User: A glycine sits among bulky side chains on one helix of my target, a DUF86 domain-containing protein from a marine sediment metagenome. A 66-residue minibinder is modelled across it.

Target: MAEQKALQKLLEQLEEHLLTIDQMSFTLEELLSSIDIQHLIERRLQLSIEICIDIASHVAAEKKLPGRERAADVFLLLGKHKIIDEKLAEKLARAVGFRNILIHEYAKINHHLVYHYYEQDLDDLRKFAQQIGNKFL

Starting binder: SEKEEKKEVMEDFFFYMEDKSGDPKLIKEAEKIQKDFFKKLKSGDDDDLDEDLREAMNRIIKILFN

A model of the two together, with the target as the first chain:
């Protein structure tokens, strides 16, 4: 498969998930009181972050960057090689840790922390998609 | 390995969580919990590494995200 076609599909999938999250509109109180909202936003955030990891791994592999195999390290590697801004790279590397909170077998999910991420940090994923798209597409 | 996977999960999780507090005393308290978890991984004496990871992560969240 052509390198640009695979990357484009991943970016389209990420955009679709982010648009789906944008269409959600809820307050903290609604999140705390609705298991349906909790499950939906947690799953959509998890999937969005996992697509970002897939994009970063794809780019690192295509550029033959030497480095770590850990997901967080791949983002830092992209920043080090100036594929994305270093500050953004750090934010995406931190998002891997947030994804681990969303996986039920690792931690009891703190819904205040989920709301914080939804409200404050989600834009980092959009910026990542933007910089990758501008660089390679 | 399962032990290496759990170590990586904790390391990435802590990297996210340490940014949630600006209080060095709270960060150092959470670091003790992380180090205790790593000791359990090395000793191999604990039969429920999933629960150990879950407990440590929950305690760190309570300390760093108030």
């Amino acid at each position: 498969m052509a390198e640009q076609k695979a990357l484009q599909k991943l970016l389209e999938q990420l955009e679709e998930h982010l648009l789906t999250i944008d269409q959600m509109s809820f307050t903290l109180e609604e999140l705390l009181s609705s298991i349906d909202i909790q499950h939906l936003i947690e799953r959509r955030l998890q999937l969005s972050i996992e697509i970002c990891i897939d994009i970063a791994s794809h780019v690192a592999a295509e550029k033959k960057l030497p480095g770590r195999e850990r997901a967080a390290d791949v983002f830092l590697l992209l920043g080090k090689h100036k594929i994305i801004d270093e500050k953004l790279a750090e934010k995406l590397a931190r998002a891997v840790g947030f994804r681990n909170i969303l996986i039920h077998e690792y931690a009891k999910i703190n819904h205040h922390l989920v709301y914080h991420y939804y409200e404050q940090d989600l834009d980092d994923l959009r910026k990542f998609a933007q910089q990758i798209g501008n660089k390679f597409l | 390995s399962e032990k290496e996977e759990k170590k990586e999960v904790m390391e990435d999780f802590f990297f996210y969580m340490e940014d949630k507090s600006g209080d060095p005393k709270l960060i150092k308290e959470a670091e003790k919990i992380q180090k205790d978890f790593f000791k359990k991984l090395k000793s191999g004496d604990d039969d429920d590494l999933d629960e150990d990871l879950r407990e440590a992560m929950n305690r760190i969240i309570k300390i760093l995200f108030n």

How do they meet?

Model: That glycine is the target's Gly97, covered by the binder's first helix. The binder's third helix and tail lie along the target from Glu105 to His116. All structures and binding outcomes here come from computation, not measurement.

User: The first mutant has Y16S, K20L and D50H. Binder Tyr16 rests on target Arg94, Gly97, Phe98, Ile101, Leu113 and Tyr117; Lys20 forms a salt bridge with target Asp121; Asp50 grazes target Glu105. What happens?

Model: Predicted affinity is far lower, and no reliable pose emerges. Losing the ring and the charge pair plausibly costs most, though the changes aren't separated.

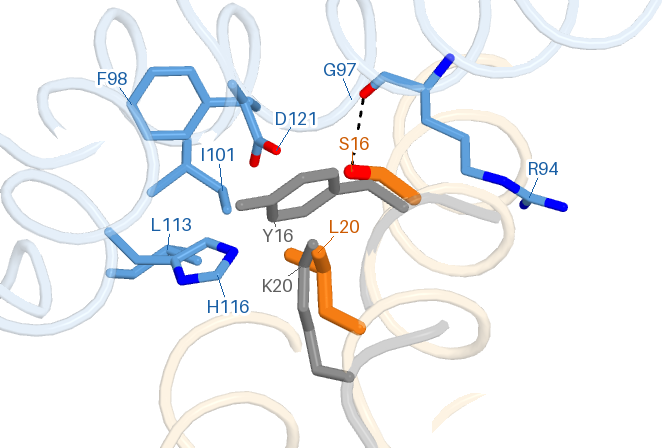
Y16S and K20L near target Gly97, Phe98 and Asp121, with old side chains gray, new ones orange and target residues blue. In every panel, a dashed line is a polar contact in that particular model; some don't hold up in repeat predictions, and the text doesn't count them.

User: What about E18H, R54L and I61Q? Binder Glu18 pairs with target Arg94, Arg54 meets target Tyr106, Ala107 and the Glu105 backbone, and Ile61 touches target Asn110.

Model: Expected affinity is about the same, so the start remains the working design. His18 has no lasting partner, Leu54 lies against target Ala107 and Lys108, and Gln61 reaches target Ile101. New packing may offset the lost polar contacts.

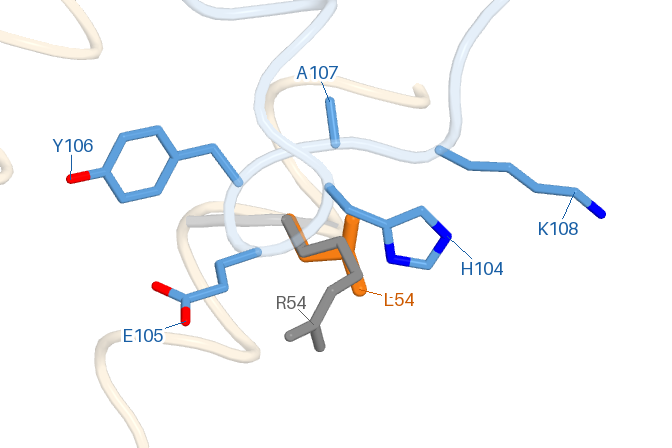
R54L beside target Glu105, Ala107 and Lys108.

User: And E5D with I61H? Binder Glu5 hydrogen-bonds to target Tyr106, while Ile61 leans on target Asn110.

Model: This pair is expected to reduce affinity sharply. His61 hydrogen-bonds to target Asn110, but Asp5 loses its partner, and binder Val9 loses its backbone hydrogen bond to target Asn100. New hydrogen bonds apparently don't compensate.

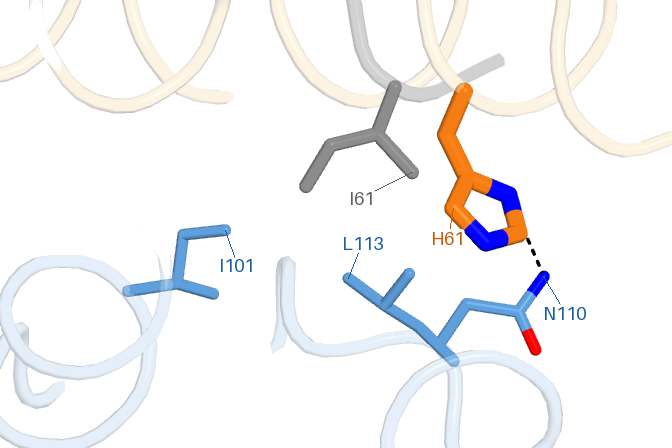
I61H among target Ile101, Asn110 and Leu113.

User: How do D19E, I61F and F65N fare? Binder Asp19 touches target Arg94, Ile61 meets target Asn110, and Phe65, in the tail, covers target His112, Leu113 and His116.

Model: Predicted affinity falls steeply, with no dependable placement. A small polar asparagine is probably a poor substitute for the tail's ring, although the other changes may contribute.

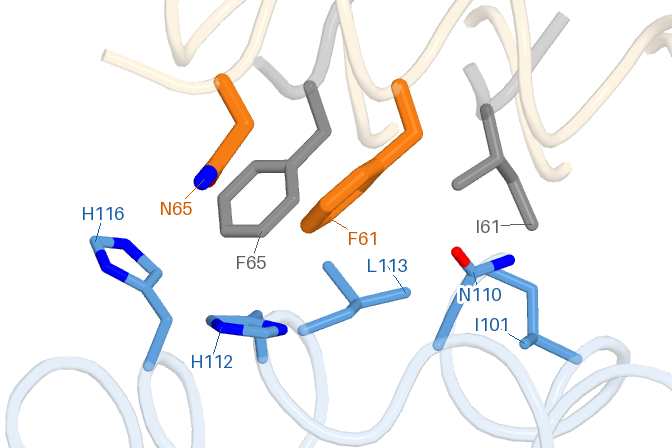
I61F and F65N near target Asn110, His112, Leu113 and His116.

User: What of F15Y and Y16G? Binder Phe15 lies on target Ala93 and Arg94, and Tyr16 covers the patch around target Gly97.

Model: Predicted affinity is much lower. Tyr15 keeps the old contacts, whereas Gly16 only skims target Arg94 and Gly97. The likely cause is the uncovered patch, perhaps compounded by glycine loosening the helix.

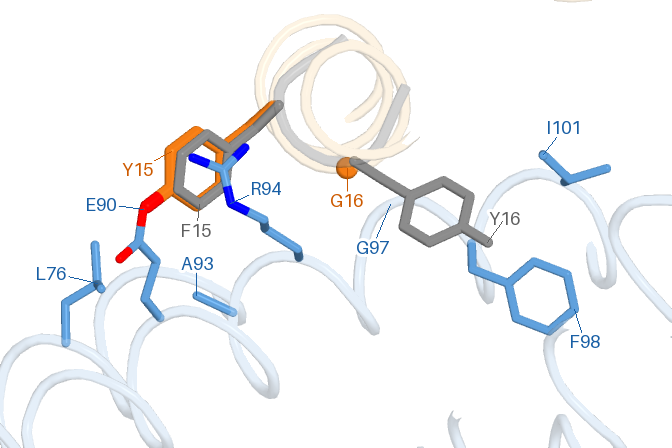
Y16G and F15Y facing target Ala93, Arg94 and Gly97.

User: And F15N, Y16F and D19S? These replace the same two binder rings, plus Asp19 against target Arg94.

Model: Together they are expected to enhance affinity, and this mutant becomes the working design. Phe16 keeps all of tyrosine's packing partners, so the hydroxyl seems dispensable. Asn15 hardly reaches the target, Ser19 stays on target Arg94, and binder Lys20 adds contact with target His116. No single change can take the credit.

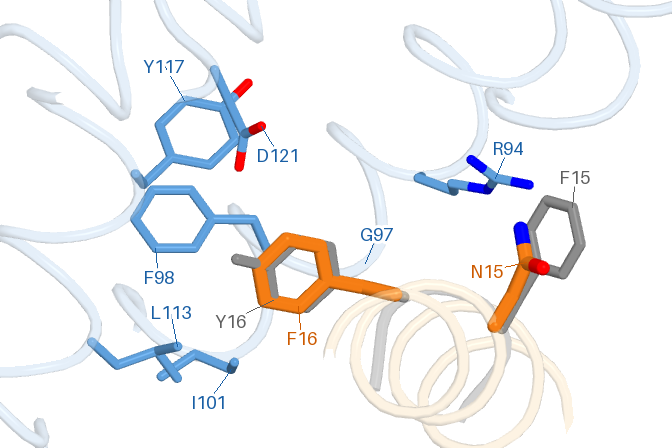
Y16F and F15N by target Arg94, Phe98 and Tyr117.

User: What do E11R and D12P do? Binder Glu11 and Asp12 both form salt bridges with target Arg70, and Asp12 also touches target Val96.

Model: They are expected to reduce affinity greatly, and the pose becomes uncertain. Arginine probably repels target Arg70, while proline removes an acid and may kink the helix.

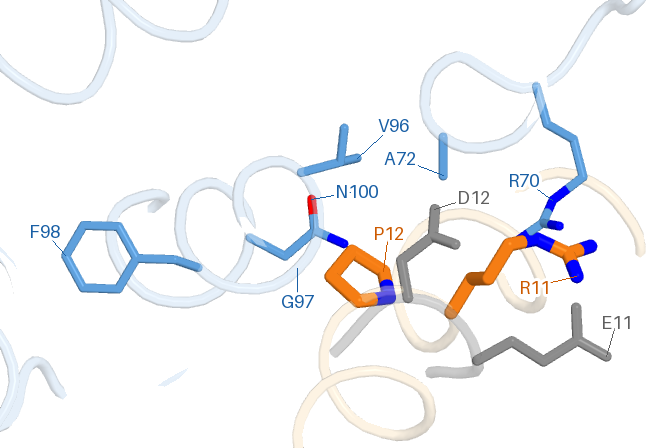
D12P and E11R, laid onto the earlier design's pose, near target Arg70 and Val96.

User: How about V9T, N15F and K20F? Binder Val9 contacts target Asn100 and Tyr106, Asn15 skims target Ala93 and Arg94, and Lys20 meets target His116 and Asp121.

Model: Predicted affinity drops a long way. Thr9 still holds target Asn100, and Phe15 regains its earlier contacts. Phe20 lies on target Leu113 and His116 but cannot pair with Asp121. That lost salt bridge, or added polarity at position 9, may outweigh the extra packing.

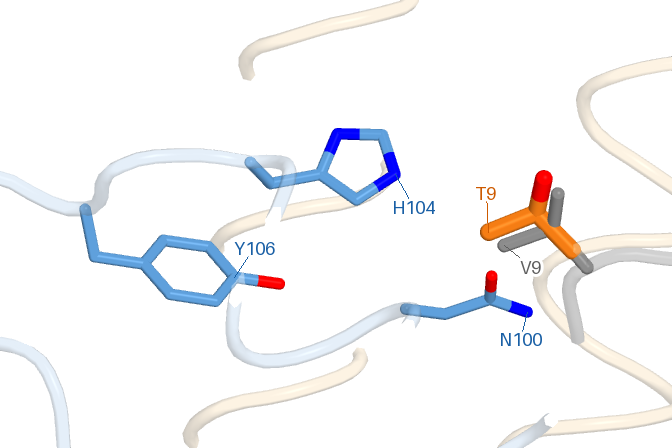
V9T beside target Asn100, His104 and Tyr106.

User: And V9L with M17F? Binder Val9 sits against target Asn100 and Tyr106; Met17 just brushes target Ile101 and Leu113.

Model: Much lower affinity is predicted, without a trustworthy pose. Both replacements are bulkier, so crowding may keep the first helix from seating.

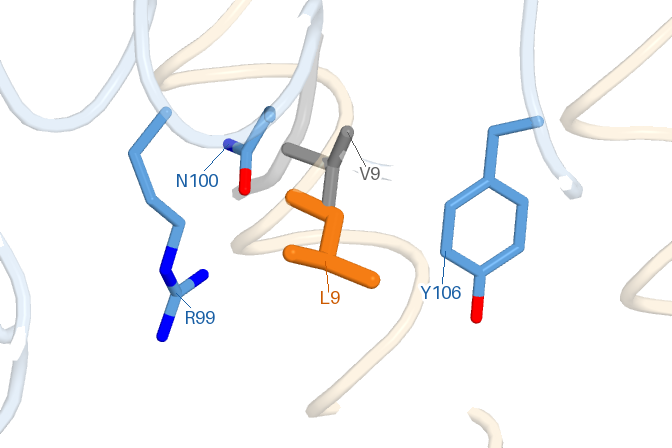
V9L near target Arg99, Asn100 and Tyr106.

User: What about E11Q, F13L and S19D? Binder Glu11 pairs with target Arg70, Phe13 rests on target Ile101, and Ser19 touches target Arg94.

Model: Predicted affinity is far lower. Asp19 gains a salt bridge with target Arg94 and Leu13 still meets Ile101, but Gln11 scarcely reaches Arg70, and binder Val9 loses its backbone hydrogen bond. One charge pair may not replace another, or the missing ring may matter.

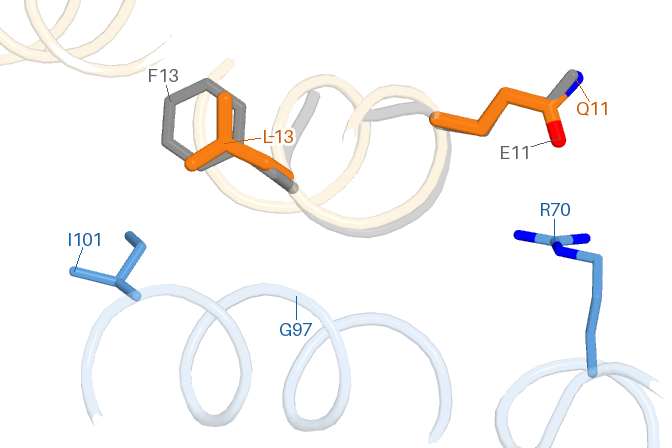
F13L and E11Q with target Arg70, Gly97 and Ile101.

User: What of D50E and N58Q? Binder Asp50 has no consistent partner, and Asn58 hydrogen-bonds to the backbone of target Lys108.

Model: Predicted affinity is higher, and both changes join the working design. Glu50 hydrogen-bonds to target His104, and Gln58 to target Glu105. Binder Leu53 and Met57 also settle against His104, with Met57 touching Glu105 too. Each replacement keeps its functional group and adds a methylene, so longer reach plausibly helps, though neither is tested alone.

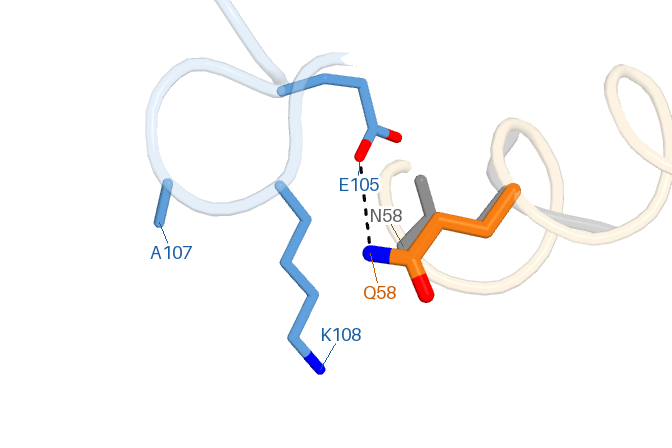
N58Q near target Glu105, Ala107 and Lys108.

User: And E50R, M57A and F65V? Binder Glu50 bonds to target His104, Met57 lies across target Ile101, His104 and Glu105, and Phe65 covers target His112, Leu113 and His116.

Model: This set is expected to reduce affinity severely. Arg50 and Ala57 make only glancing contacts, and Val65 retains just target Leu113. The smaller side chains probably leave gaps, on top of the lost hydrogen bonds.

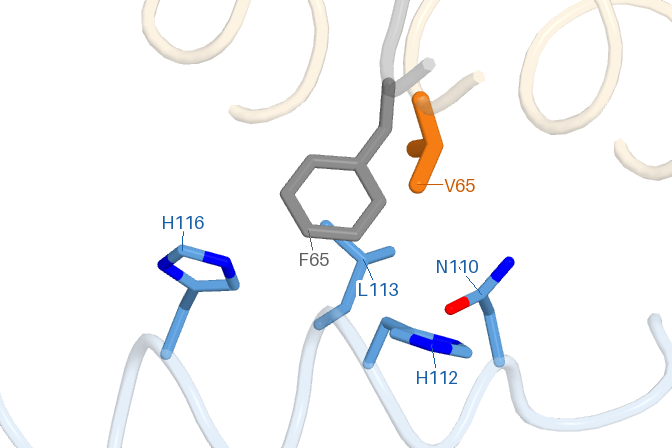
F65V facing target His112, Leu113 and His116.

User: How do F13M and M57F fare? Binder Phe13 and Met57 share target Ile101, with Met57 also on target His104 and Glu105.

Model: Predicted affinity is lower. Both replacements keep Ile101 and Met13 adds target Asn100, but Phe57 leaves His104 and binder Val9 loses its backbone hydrogen bond. A rigid ring at 57 may fit less well than flexible methionine.

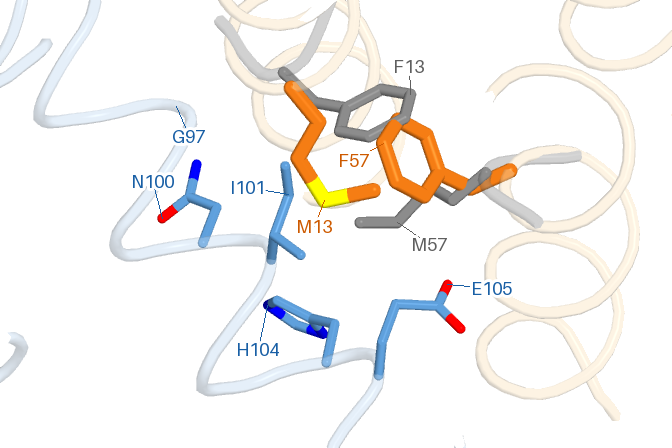
M57F and F13M around target Ile101, His104 and Glu105.

User: What about V9T, F13V and S19P? Binder Val9 now touches target Asn100 and His104, Phe13 meets target Ile101, and Ser19 meets target Arg94.

Model: A large loss of affinity is predicted, and no pose is convincing. Proline may disrupt the first helix, while valine at 13 offers less surface to target Ile101.

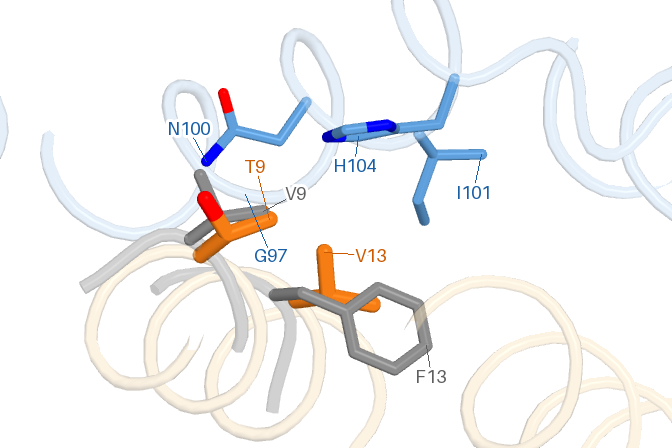
V9T and F13V beside target Asn100, Ile101 and His104.

User: And V9S, I61V and F65L? Binder Val9 contacts target Asn100 and His104, Ile61 now spans target Ile101, Asn110 and Leu113, and Phe65 covers the patch around target His112.

Model: Predicted affinity is much lower, with the binder's placement unresolved. All three side chains shrink, which probably thins the packing in several places at once.

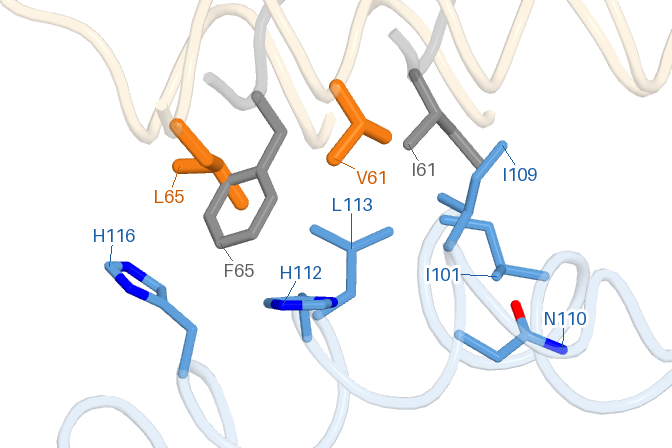
F65L and I61V near target Ile101, Asn110, Leu113 and His116.

User: What do E8Y and M57F do? Binder Glu8 forms a salt bridge with target Arg70, and Met57 lies on target Ile101, His104 and Glu105.

Model: They are expected to reduce affinity. Tyr8 touches Arg70 without the charge pair, Phe57 sits on target Ile101 and Tyr106, and binder Gln58 lets go of Glu105. Both mutants carrying Phe57 lose its His104 contact, suggesting a poorer fit, though neither isolates it.

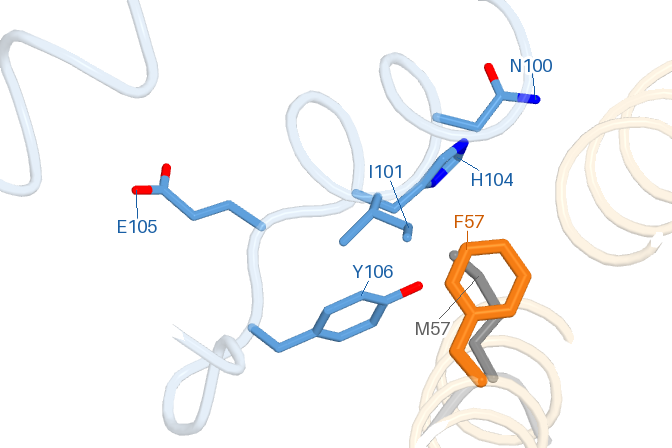
M57F among target Ile101, His104, Glu105 and Tyr106.

User: How about N15H, M17F and M57H? Binder Asn15 grazes target Ala93 and Arg94, Met17 brushes target Ile101 and Leu113, and Met57 spans target Ile101, His104 and Glu105.

Model: Predicted affinity falls sharply, leaving no reliable contacts to explain it. Both mutants with M17F lack a settled pose, hinting at crowding, but losing Met57 could also matter.

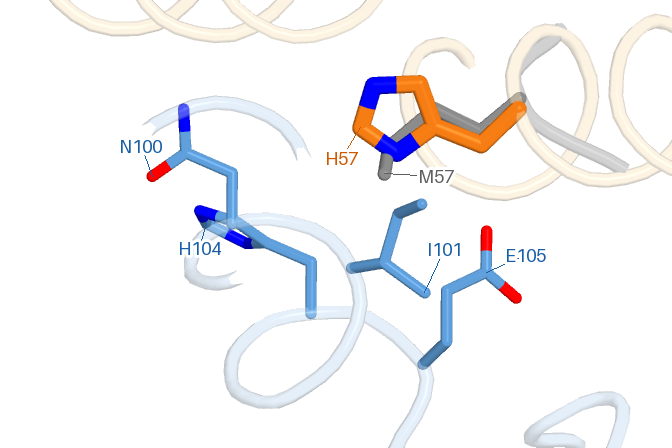
M57H beside target Ile101, His104 and Glu105.

User: And N15Q with S19W? Binder Asn15 skims target Ala93 and Arg94, while Ser19 rests on that arginine.

Model: Lower affinity is predicted. Gln15 finds no stable partner, Trp19 touches target Arg94 and Asp121, and binder Ile61 slips off target Leu113. A large ring may gain little between charged residues.

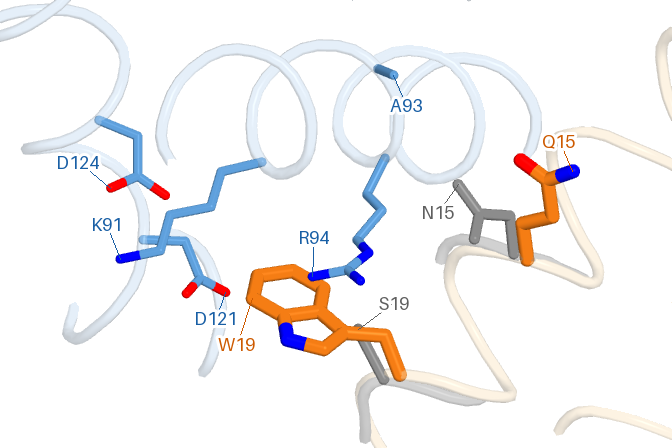
S19W and N15Q near target Ala93, Arg94 and Asp121.

User: What of F13L and I61L? Binder Phe13 and Ile61 both touch target Ile101, and Ile61 also reaches target Asn110 and Leu113.

Model: The pair is expected to reduce affinity greatly. Both leucines contact only Ile101, binder Val9 loses its backbone hydrogen bond, and binder Leu53 leaves target His104. Shape seems to count here as well as hydrophobicity.

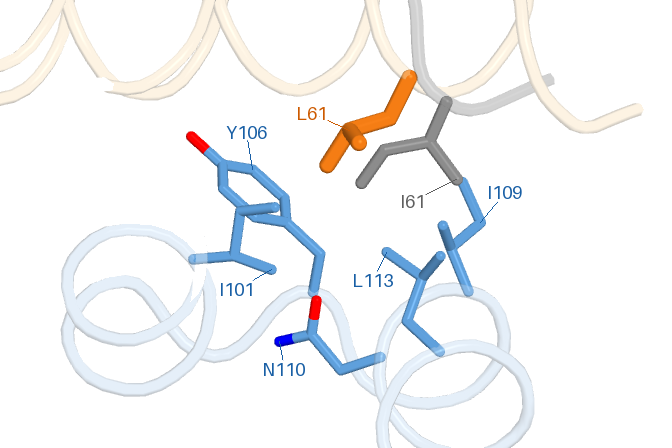
I61L among target Ile101, Asn110 and Leu113.

User: Which design comes out best overall?

Model: The one carrying F15N, Y16F, D19S, D50E and N58Q. Its predicted affinity is far higher than the start's, and its interface is modelled with confidence.

Final binder: SEKEEKKEVMEDFFNFMESKSGDPKLIKEAEKIQKDFFKKLKSGDDDDLEEDLREAMQRIIKILFN

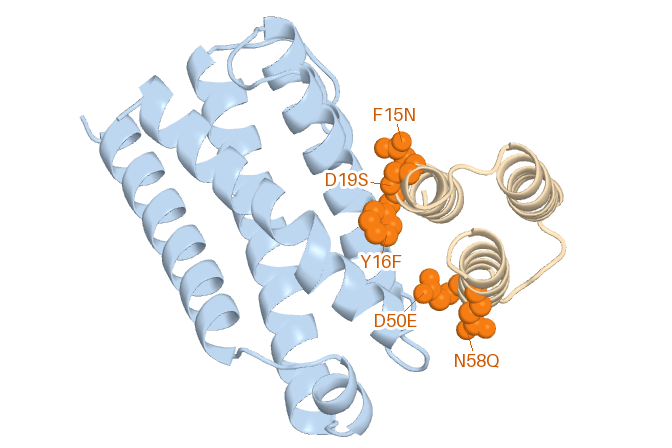
The whole final complex, with the target pale blue, the binder pale orange and side chains that differ from the start as orange spheres.

User: So what does this target want from a binder?

Model: The predictions favor a closely fitted hydrophobic core. On the binder's first helix, that means Phe16 over target Gly97 and its neighbors, Phe13 on target Ile101, and compact Val9 against target Asn100. From the third helix and tail, it means flexible Met57 and branched Ile61 around target Ile101, with Phe65 across target His112, Leu113 and His116.

Around that core, they favor matched polar groups: acids at binder positions 8, 11 and 12 for target Arg70, Lys20 for target Asp121, and Glu50 and Gln58, long enough to reach target His104 and Glu105. Small polar residues suffice at binder positions 15 and 19.

Since every mutant combines changes, lessons about single positions are inferences. Still, the predictions disfavor shrinking the core side chains, adding bulk at binder positions 9 or 17, putting rings at 57, removing the acids facing target Arg70, and placing proline or glycine in the first helix.